The target is a protein from Helicobacter related to the succinyl-CoA synthetase alpha subunit.

Target sequence: MDFDIEHGDHSTTELILQYKYLAIVGLSPDPSRESHRVAAYLQEQGYHITPVYPDDSKPILGQKVYKTLSAALQDKHKRGETIFVVVVFRKPEAVLEVAKEMLQNDPIPLVFWMQLGIKNAEAKALLEAKGVVVVEDKCMLVEHQKLF

Starting nanobody, with both chains numbered sequentially: QVQLQESGGGLVQAGGSLRLSCAASGSLSILNARGWYRQAPGKEREFVAGIFPNGNTDYADSVKGRFTISRDNAKNTVYLQMNSLKPEDTAVYYCAVANPVGVRSRRAVWEKPDYWGQGTQVTVSS

Predicted structure:
């Protein structure tokens, strides 16, 4: 596996995929949706998934659902756990609000990953100014399969 | 390979201040966390302070409120501002690089750093 010279000896994608504790924003309970399929794959591969979705009345993939990213981050922090990577399945125009919400927390996750088809230059600039690593327009399932 | 070089150590009177610097070179991941540790004579090396690329920080209880860690990503350098120094702060101070991969919690990051500097002596006279 070639390393990305701009980001050190390892590609940024390869490094990020080693972080097993994820929050997934926009993780649908509907198994036919892309967000659910990707999350299910990652969970099968040993990732610890924290779903963020407006309807928290039932678990998603066997995991407690949080209505907001902040609620998820705060609860995990109280339990001595850390979410390092936030994965976003939201329309591009909705991404900025998720980024702003993430930055209002302590601790702040290290990575903000926008799934395939999702880009937001304003969110990227805001997050990178705070030292957050941003991935745009990539499917974490696909990137995982390329390496394993 | 990562190389770490500490500077800024020295002799200071109790109540005084020092600022340590740690410059890193080599193939450093942009996700690496940076930390300061210290080892007093006859004691085990202990965590002092740590900082993540996004500015998140951790401190040992013994230094909270007196020490401040910061980083300059453009210069690949971390700093430890040490105020209100006490004779008990006398130690060799080491900077280190830790990788948060595979750990459940932020504090666990500091248990086994991947790379160490050579150390700089801080001596606090009474």
């Amino acid at each position: 596996m070639d390393f990305d010279i701009e980001h050190g000896d390892h590609s940024t994608t390869e490094l990020i995929l080693q972080y097993k504790y994820l929050a997934i924003v926009g993780l649908s309970p509907d198994p036919s949706r892309e967000s659910h399929r990707v999350a299910a794959y990652l969970q099968e591969q040993g990732y610890h998934i924290t779903p963020v979705y407006p309807d928290d009345s039932k678990p998603i993939l066997g995991q407690k659902v949080y209505k907001t990213l902040s609620a998820a981050l705060q609860d995990k922090h109280k339990r001595g756990e850390t979410i390092f990577v936030v994965v976003v399945f939201r329309k591009p125009e909705a991404v900025l609000e998720v980024a702003k919400e993430m930055l209002q927390n302590d601790p702040i996750p290290l990575v903000f990953w926008m799934q395939l088809g999702i880009k937001n230059a304003e969110a990227k600039a805001l997050l990178e100014a705070k030292g957050v690593v941003v991935v745009e327009d990539k499917c974490m399932l696909v990137e995982h399969q390329k390496l394993f | 390979q990562v190389q770490l070089q500490e500077s800024g150590g020295g002799l200071v009177q109790a109540g005084g201040s020092l600022r340590l610097s740690c410059a890193a070179s080599g193939s450093l991941s942009i996700l690496n966390a940076r930390g300061w540790y210290r080892q007093a004579p006859g004691k085990e090396r202990e965590f002092v302070a740590g900082i993540f690329p996004n500015g998140n920080t951790d401190y040992a209880d013994s230094v909270k409120g007196r020490f401040t860690i910061s980083r300059d990503n453009a210069k690949n350098t971390v700093y430890l501002q040490m105020n209100s120094l006490k004779p008990e702060d006398t130690a060799v101070y080491y900077c280190a690089v830790a990788n948060p991969v595979g750990v459940r919690s932020r504090r666990a990051v500091w248990e086994k750093p991947d790379y160490w500097g050579q150390g700089t002596q801080v001596t606090v006279s009474s």

The structures and the binding effects described here are all computed, and no experiment has tested them.

What happens when N54T replaces an amide with a smaller hydroxyl side chain in CDR2? This candidate is expected to be a stronger binder than the starting design, and it becomes the incumbent. The N54 side chain hydrogen-bonds to the backbone of the target's I108 and P109 and rests against G131. T54 gives up those bonds and packs against the target's I108, L110 and V132 instead. A likely reason is that threonine's methyl group suits this mostly nonpolar patch.

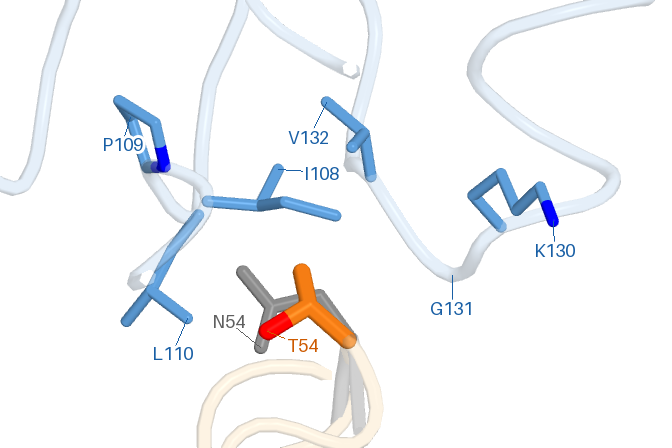
N54T in close-up, with the old side chain gray, the new one orange and target residues including I108, L110 and V132 blue. Dashes in these pictures mark polar contacts in a single prediction; the text follows the consensus of the predictions, so the two can differ.

Can the incumbent take I30F + P100K, a larger aromatic in CDR1 and a positive charge in CDR3? Predicted binding is much weaker, so the incumbent stays. Before the changes, I30 packs on the target's V133, while P100 sits against Y19, F84 and L110. Afterwards the model finds no reliable placement for the nanobody, so there are no new contacts to read. Lysine's charge may fit poorly among those largely nonpolar neighbors, but the two changes come together and neither can be singled out.

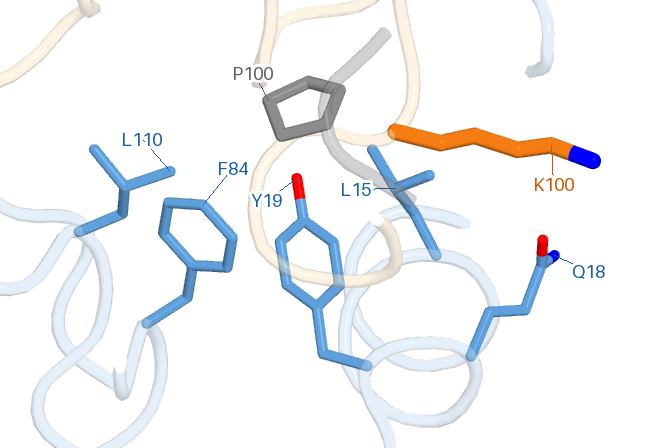
P100K laid onto the earlier design's pose, near the target's Y19, F84 and L110.

How does the interface respond to L31V, which trims one carbon from a CDR1 side chain? It is expected to hurt badly, and the incumbent is kept. L31 nestles among the target's L15, Y19, V111 and V133. V31 only grazes L15 and Y19, the nanobody shifts in its modeled pose, and P100 loses its contact with the target's L110. The shorter side chain probably fills this nonpolar site less well.

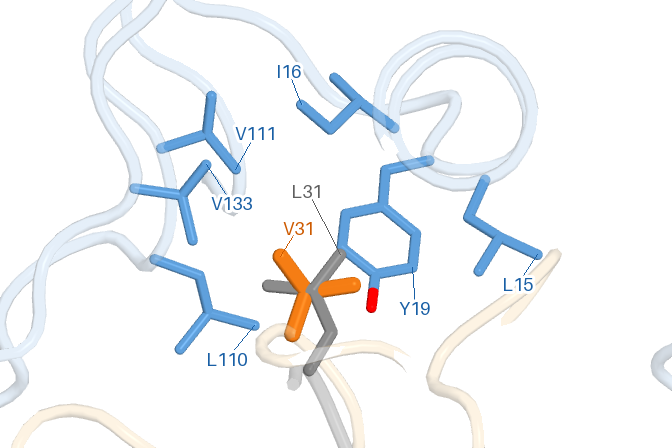
L31V beside the target's L15, Y19, V111 and V133.

What does R104W do in CDR3, where a charged side chain gives way to a large aromatic one? Predicted binding is weaker, and the incumbent holds. Both residues pack on the target's Y21 and E81, and both keep a backbone-to-backbone hydrogen bond with T82. What disappears is the salt bridge between R104 and the target's E81. Losing that pairing of opposite charges is the likeliest cost, since tryptophan carries no charge to replace it.

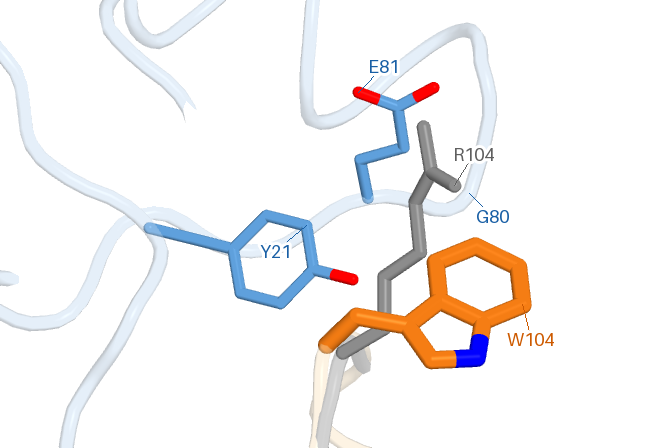
R104W next to the target's Y21 and E81.

And N56S + R106Y, a shorter polar side chain in CDR2 alongside an aromatic in place of a charge in CDR3? Predicted binding is essentially unchanged, and the incumbent is not replaced. S56 repeats what N56 does, packing on the target's P107 and hydrogen-bonding through its side chain to the backbone of I108. Y106 keeps the binder-backbone hydrogen bond to T82, and its larger side chain reaches T82, F84, P107 and L110 as well as the backbone of I108. Meanwhile P100 loses the target's F84. The gains and losses may roughly cancel.

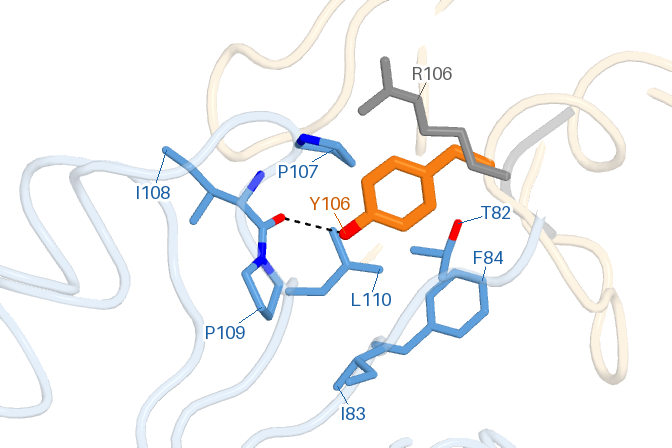
R106Y near the target's T82, F84, P107, I108 and L110.

Does N56F + R104M work, with a bulky aromatic in CDR2 and an uncharged side chain in CDR3? This candidate is computed to be strongly unfavorable, leaving the incumbent in place. N56 starts out against the target's P107 with a side-chain hydrogen bond to the backbone of I108, and R104 starts out paired with E81. The model cannot place the changed nanobody with confidence. Phenylalanine cannot make the hydrogen bond and methionine cannot make the salt bridge, so either loss could contribute, but their effects are not separated.

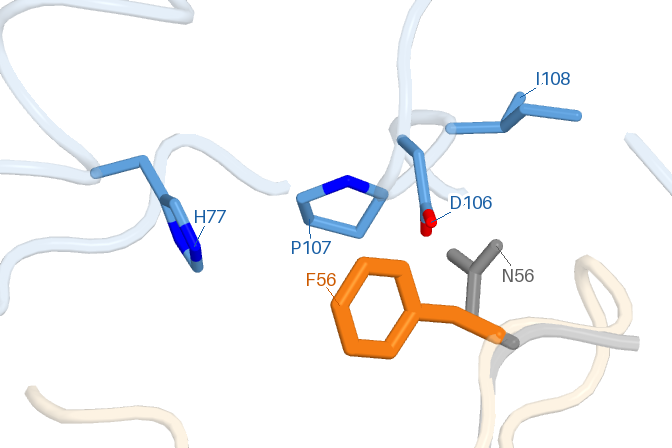
N56F laid onto the earlier design's pose, near the target's D106, P107 and I108.

What if S29N + N56S lengthens a polar side chain in CDR1 and shortens one in CDR2? The pair is expected to help, and this candidate becomes the incumbent. S29 hardly meets the target's L15, whereas N29 packs on it. S56 keeps N56's contact with P107 and its side-chain bond to the backbone of I108. Elsewhere, P53 now packs on the target's L110, T54 hydrogen-bonds to the backbone of I108, and R106 forms a salt bridge with D106. That new charge pairing may contribute, though the credit cannot be divided between the two changes.

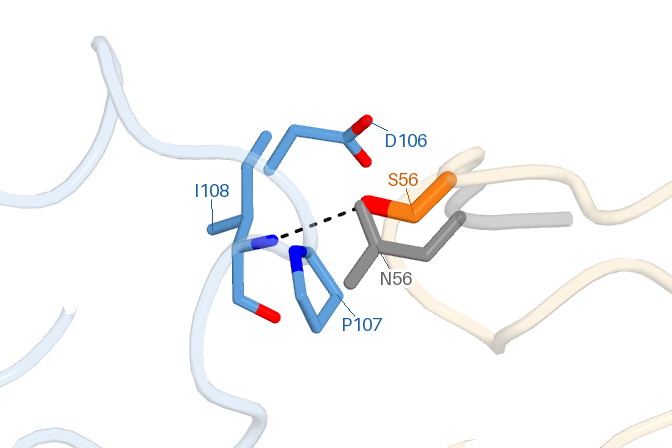
N56S beside the target's D106, P107 and I108.

How does L31S + V101I fare, putting a small polar residue in CDR1 and a slightly larger nonpolar one in CDR3? It is expected to be a weaker binder, so the incumbent stands. L31 packs on the target's L15, V111 and V133, but S31 just brushes Y19. I101 still packs on Q18 and Y19, as V101 does. The pose shifts too: S27 gains the target's E6, while F52 loses L110 and V109 loses F84. Serine is probably too small and polar for the nonpolar site around L31, although the paired change leaves some doubt.

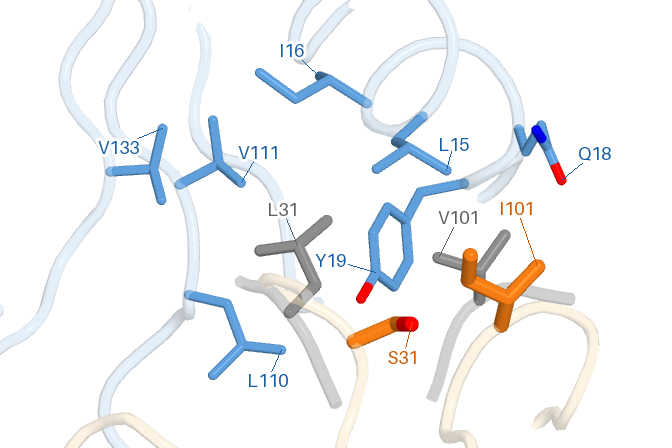
L31S and V101I near the target's L15, Q18, Y19, V111 and V133.

Can F52Y + V101A, a hydroxyl added to a CDR2 aromatic and a smaller side chain in CDR3, improve the fit? Predicted binding is improved, and this candidate becomes the incumbent. Y52 packs on the target's F84 and L110 just as F52 does, and A101 stays against Q18 and Y19. L31 gains a contact with I16, while T54 loses its hydrogen bond to the backbone of I108. These modest differences don't clearly explain the gain, and the two changes are not tested apart.

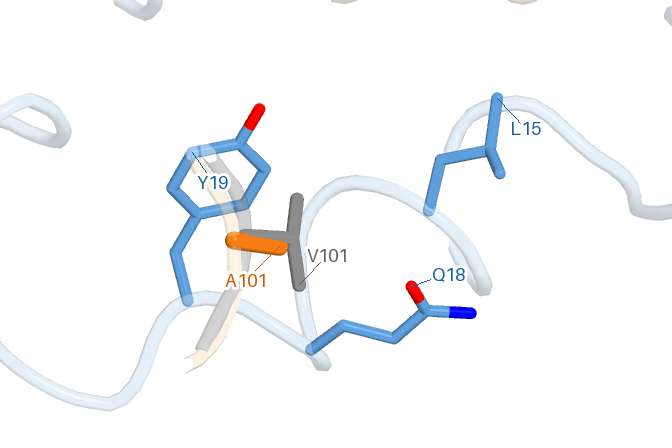
V101A beside the target's Q18 and Y19.

Would Y52W + S56D, a larger aromatic and a negative charge in CDR2, suit the same surface? The effect is computed to be highly unfavorable, and the incumbent remains. W52 still packs on the target's F84 and L110. D56 retains the contact with P107 and the side-chain bond to the backbone of I108, but it places a negative charge close to the target's D106. T54 loses V132, and R106 loses both its packing and its salt bridge with D106. Repulsion between like charges is a plausible cause, though Y52W may also matter.

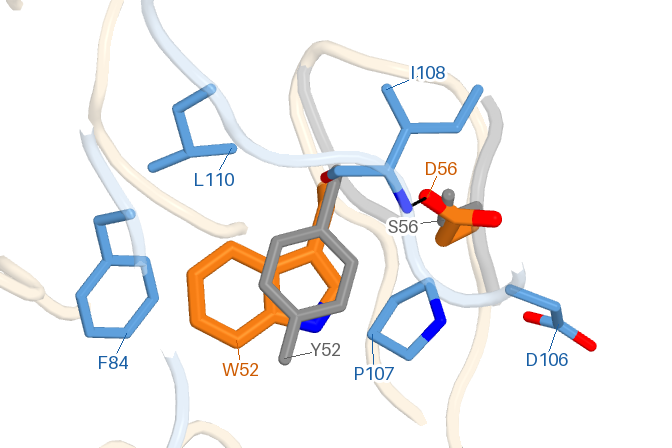
S56D and Y52W near the target's F84, D106, P107, I108 and L110.

What follows from N99A + A101Y, which shortens one CDR3 side chain and greatly enlarges another? Predicted binding is sharply reduced, and the incumbent is retained. N99 barely meets the target's Q18 and Y19, while A101 packs on both. With the changes, no dependable pose emerges. Tyrosine's bulk may be hard to fit where alanine sits, but the joint test cannot settle that.

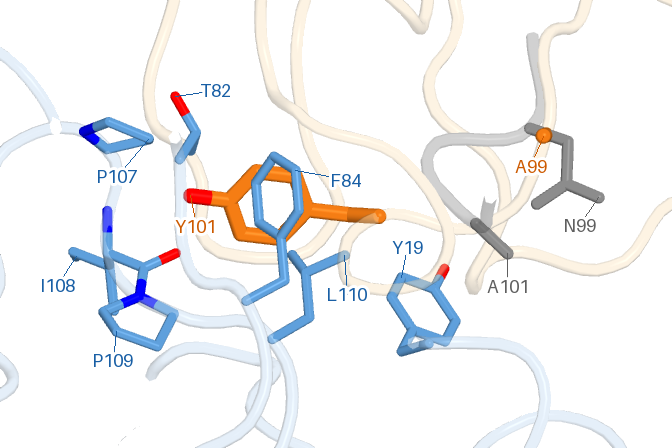
A101Y and N99A laid onto the earlier design's pose, near the target's Y19, F84 and L110.

Is there room for L31W + A101L, two larger nonpolar side chains in CDR1 and CDR3? The pair is expected to hurt greatly, so the incumbent is unchanged. W31 packs on the target's T12, L15 and V133 but gives up I16, Y19 and V111. L101 keeps Y19 and swaps Q18 for L110. The whole pose shifts, costing N29 its contact with L15, Y52 its contact with L110 and P100 its contact with Y19. The added bulk probably disturbs the fit, without showing which change does more harm.

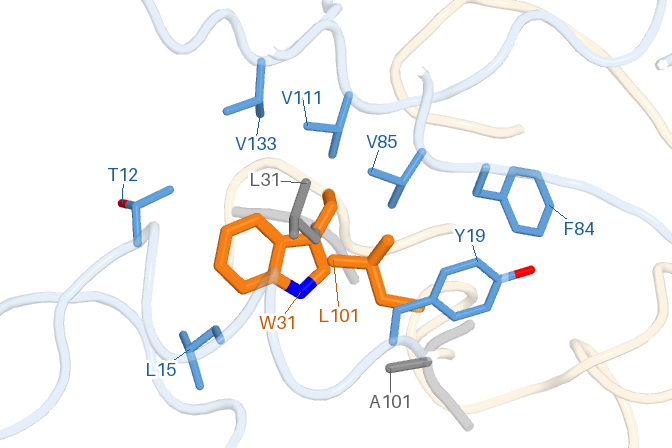
L31W and A101L near the target's T12, L15, Y19, V111 and V133.

What becomes of P53L + A101E, a flexible nonpolar residue in CDR2 and a negative charge in CDR3? This candidate is predicted to bind far more weakly, and the incumbent stays. P53 lies lightly against the target's L110, K130 and G131, and A101 packs on Q18 and Y19. The model no longer gives a trustworthy placement once both change. Glutamate is larger than alanine as well as charged, which may matter, but the contacts cannot assign the blame.

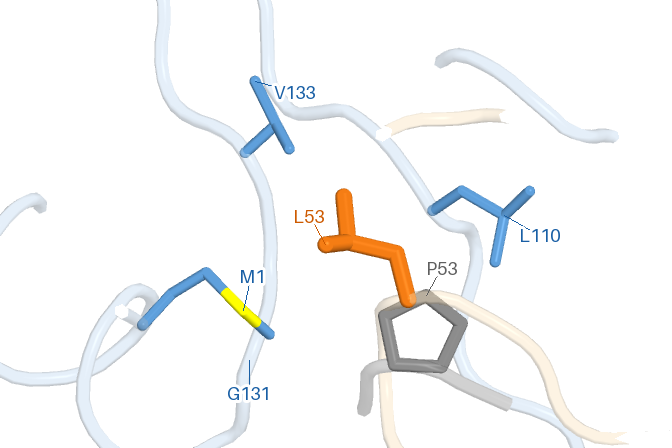
P53L near the target's L110 and G131.

How does I30S + S56H compare, with a small polar residue in CDR1 and a larger ring in CDR2? It is expected to be a much weaker binder, and the incumbent is kept. I30 packs on the target's H7 and V133, while S30 has no lasting contact. H56 holds on to P107 and the bond to the backbone of I108, and also packs on I108. Yet R106 loses its packing and salt bridge with D106. Lost nonpolar contact at 30 and added size at 56 are both plausible causes.

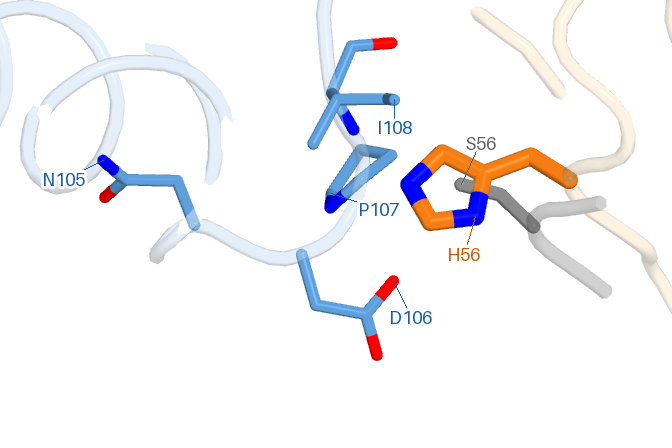
S56H beside the target's D106, P107 and I108.

What does S56Y do on its own in CDR2? Predicted binding is much weaker, and the incumbent remains. Y56 packs on the target's D106 and P107 but loses the side-chain hydrogen bond to the backbone of I108. R106 again loses its packing and salt bridge with D106. Tyrosine's size probably interferes with that neighboring charge pair.

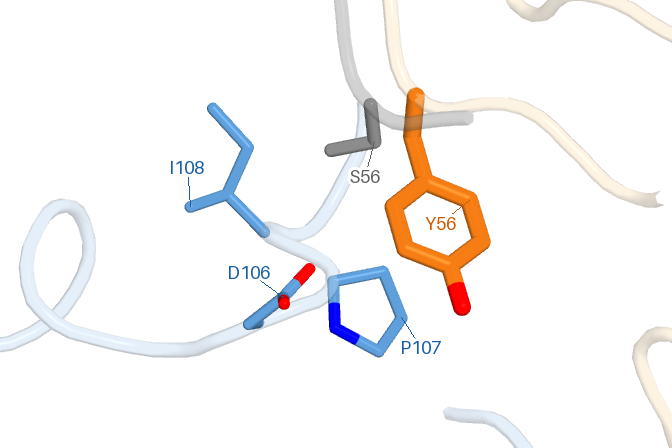
S56Y near the target's D106, P107 and I108.

Can R106I, a nonpolar side chain in place of a charged one in CDR3, hold the interface? It is computed to be strongly unfavorable, and the incumbent stays. I106 keeps the binder-backbone hydrogen bond to T82 and packs on the target's T82, F84 and P107. It loses the salt bridge with D106 and the side-chain hydrogen bond to that residue's backbone. N99 gains a hydrogen bond to Y19, but Y52 loses F84 and L110, and V109 loses F84. The missing positive charge opposite D106 is a likely cause.

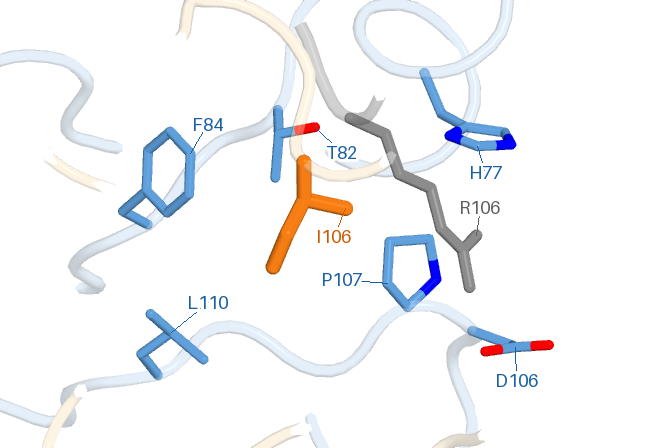
R106I near the target's T82, F84, D106, P107 and L110.

The overall best is the candidate that introduced F52Y + V101A, which also carries N54T, S29N and N56S. It is predicted to be a much stronger binder than the starting design.

Best design: QVQLQESGGGLVQAGGSLRLSCAASGSLNILNARGWYRQAPGKEREFVAGIYPTGSTDYADSVKGRFTISRDNAKNTVYLQMNSLKPEDTAVYYCAVANPAGVRSRRAVWEKPDYWGQGTQVTVSS

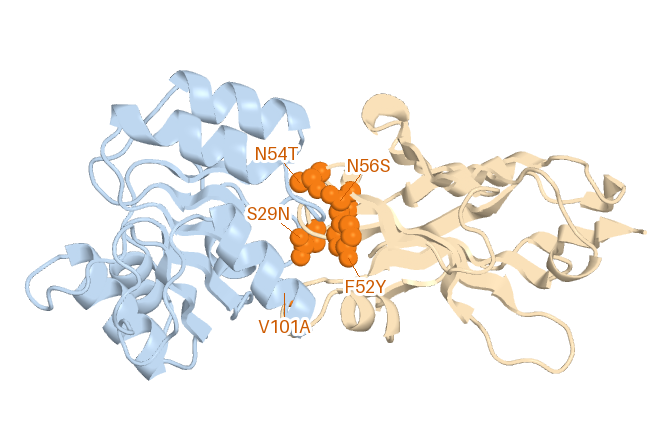
The whole final complex, with the target pale blue, the binder pale orange and the side chains that differ from the start shown as orange spheres.

So what does this target want from a binder? The predictions favor leucine at binder position 31, facing the target's L15, I16, Y19, V111 and V133. Valine alone is much worse there, and serine and tryptophan also fail, though each arrives with another change. Nearby, I30 offers nonpolar contact with H7 and V133, and neither tested replacement succeeds in its pair.

In CDR2, threonine at 54 is favored by a direct test. Position 56 favors a small polar side chain that can reach the backbone of I108. Tyrosine alone shows the cost of bulk, while the negative charge of aspartate near D106 looks risky but is tested only alongside Y52W. An aromatic at 52 suits F84 and L110, with tyrosine present in the best design.

In CDR3, the predictions favor arginine at 104 to pair with E81, and arginine at 106 to pair with D106. Tyrosine at 106 is tolerated alongside N56S, but in a design where the D106 salt bridge has not yet appeared. Alanine at 101 sits in the best design, while larger side chains there all accompany weaker predictions, always with a second change. P100 fits against Y19, F84 and L110, and lysine there is best avoided, with the caveat that it is tested only with I30F.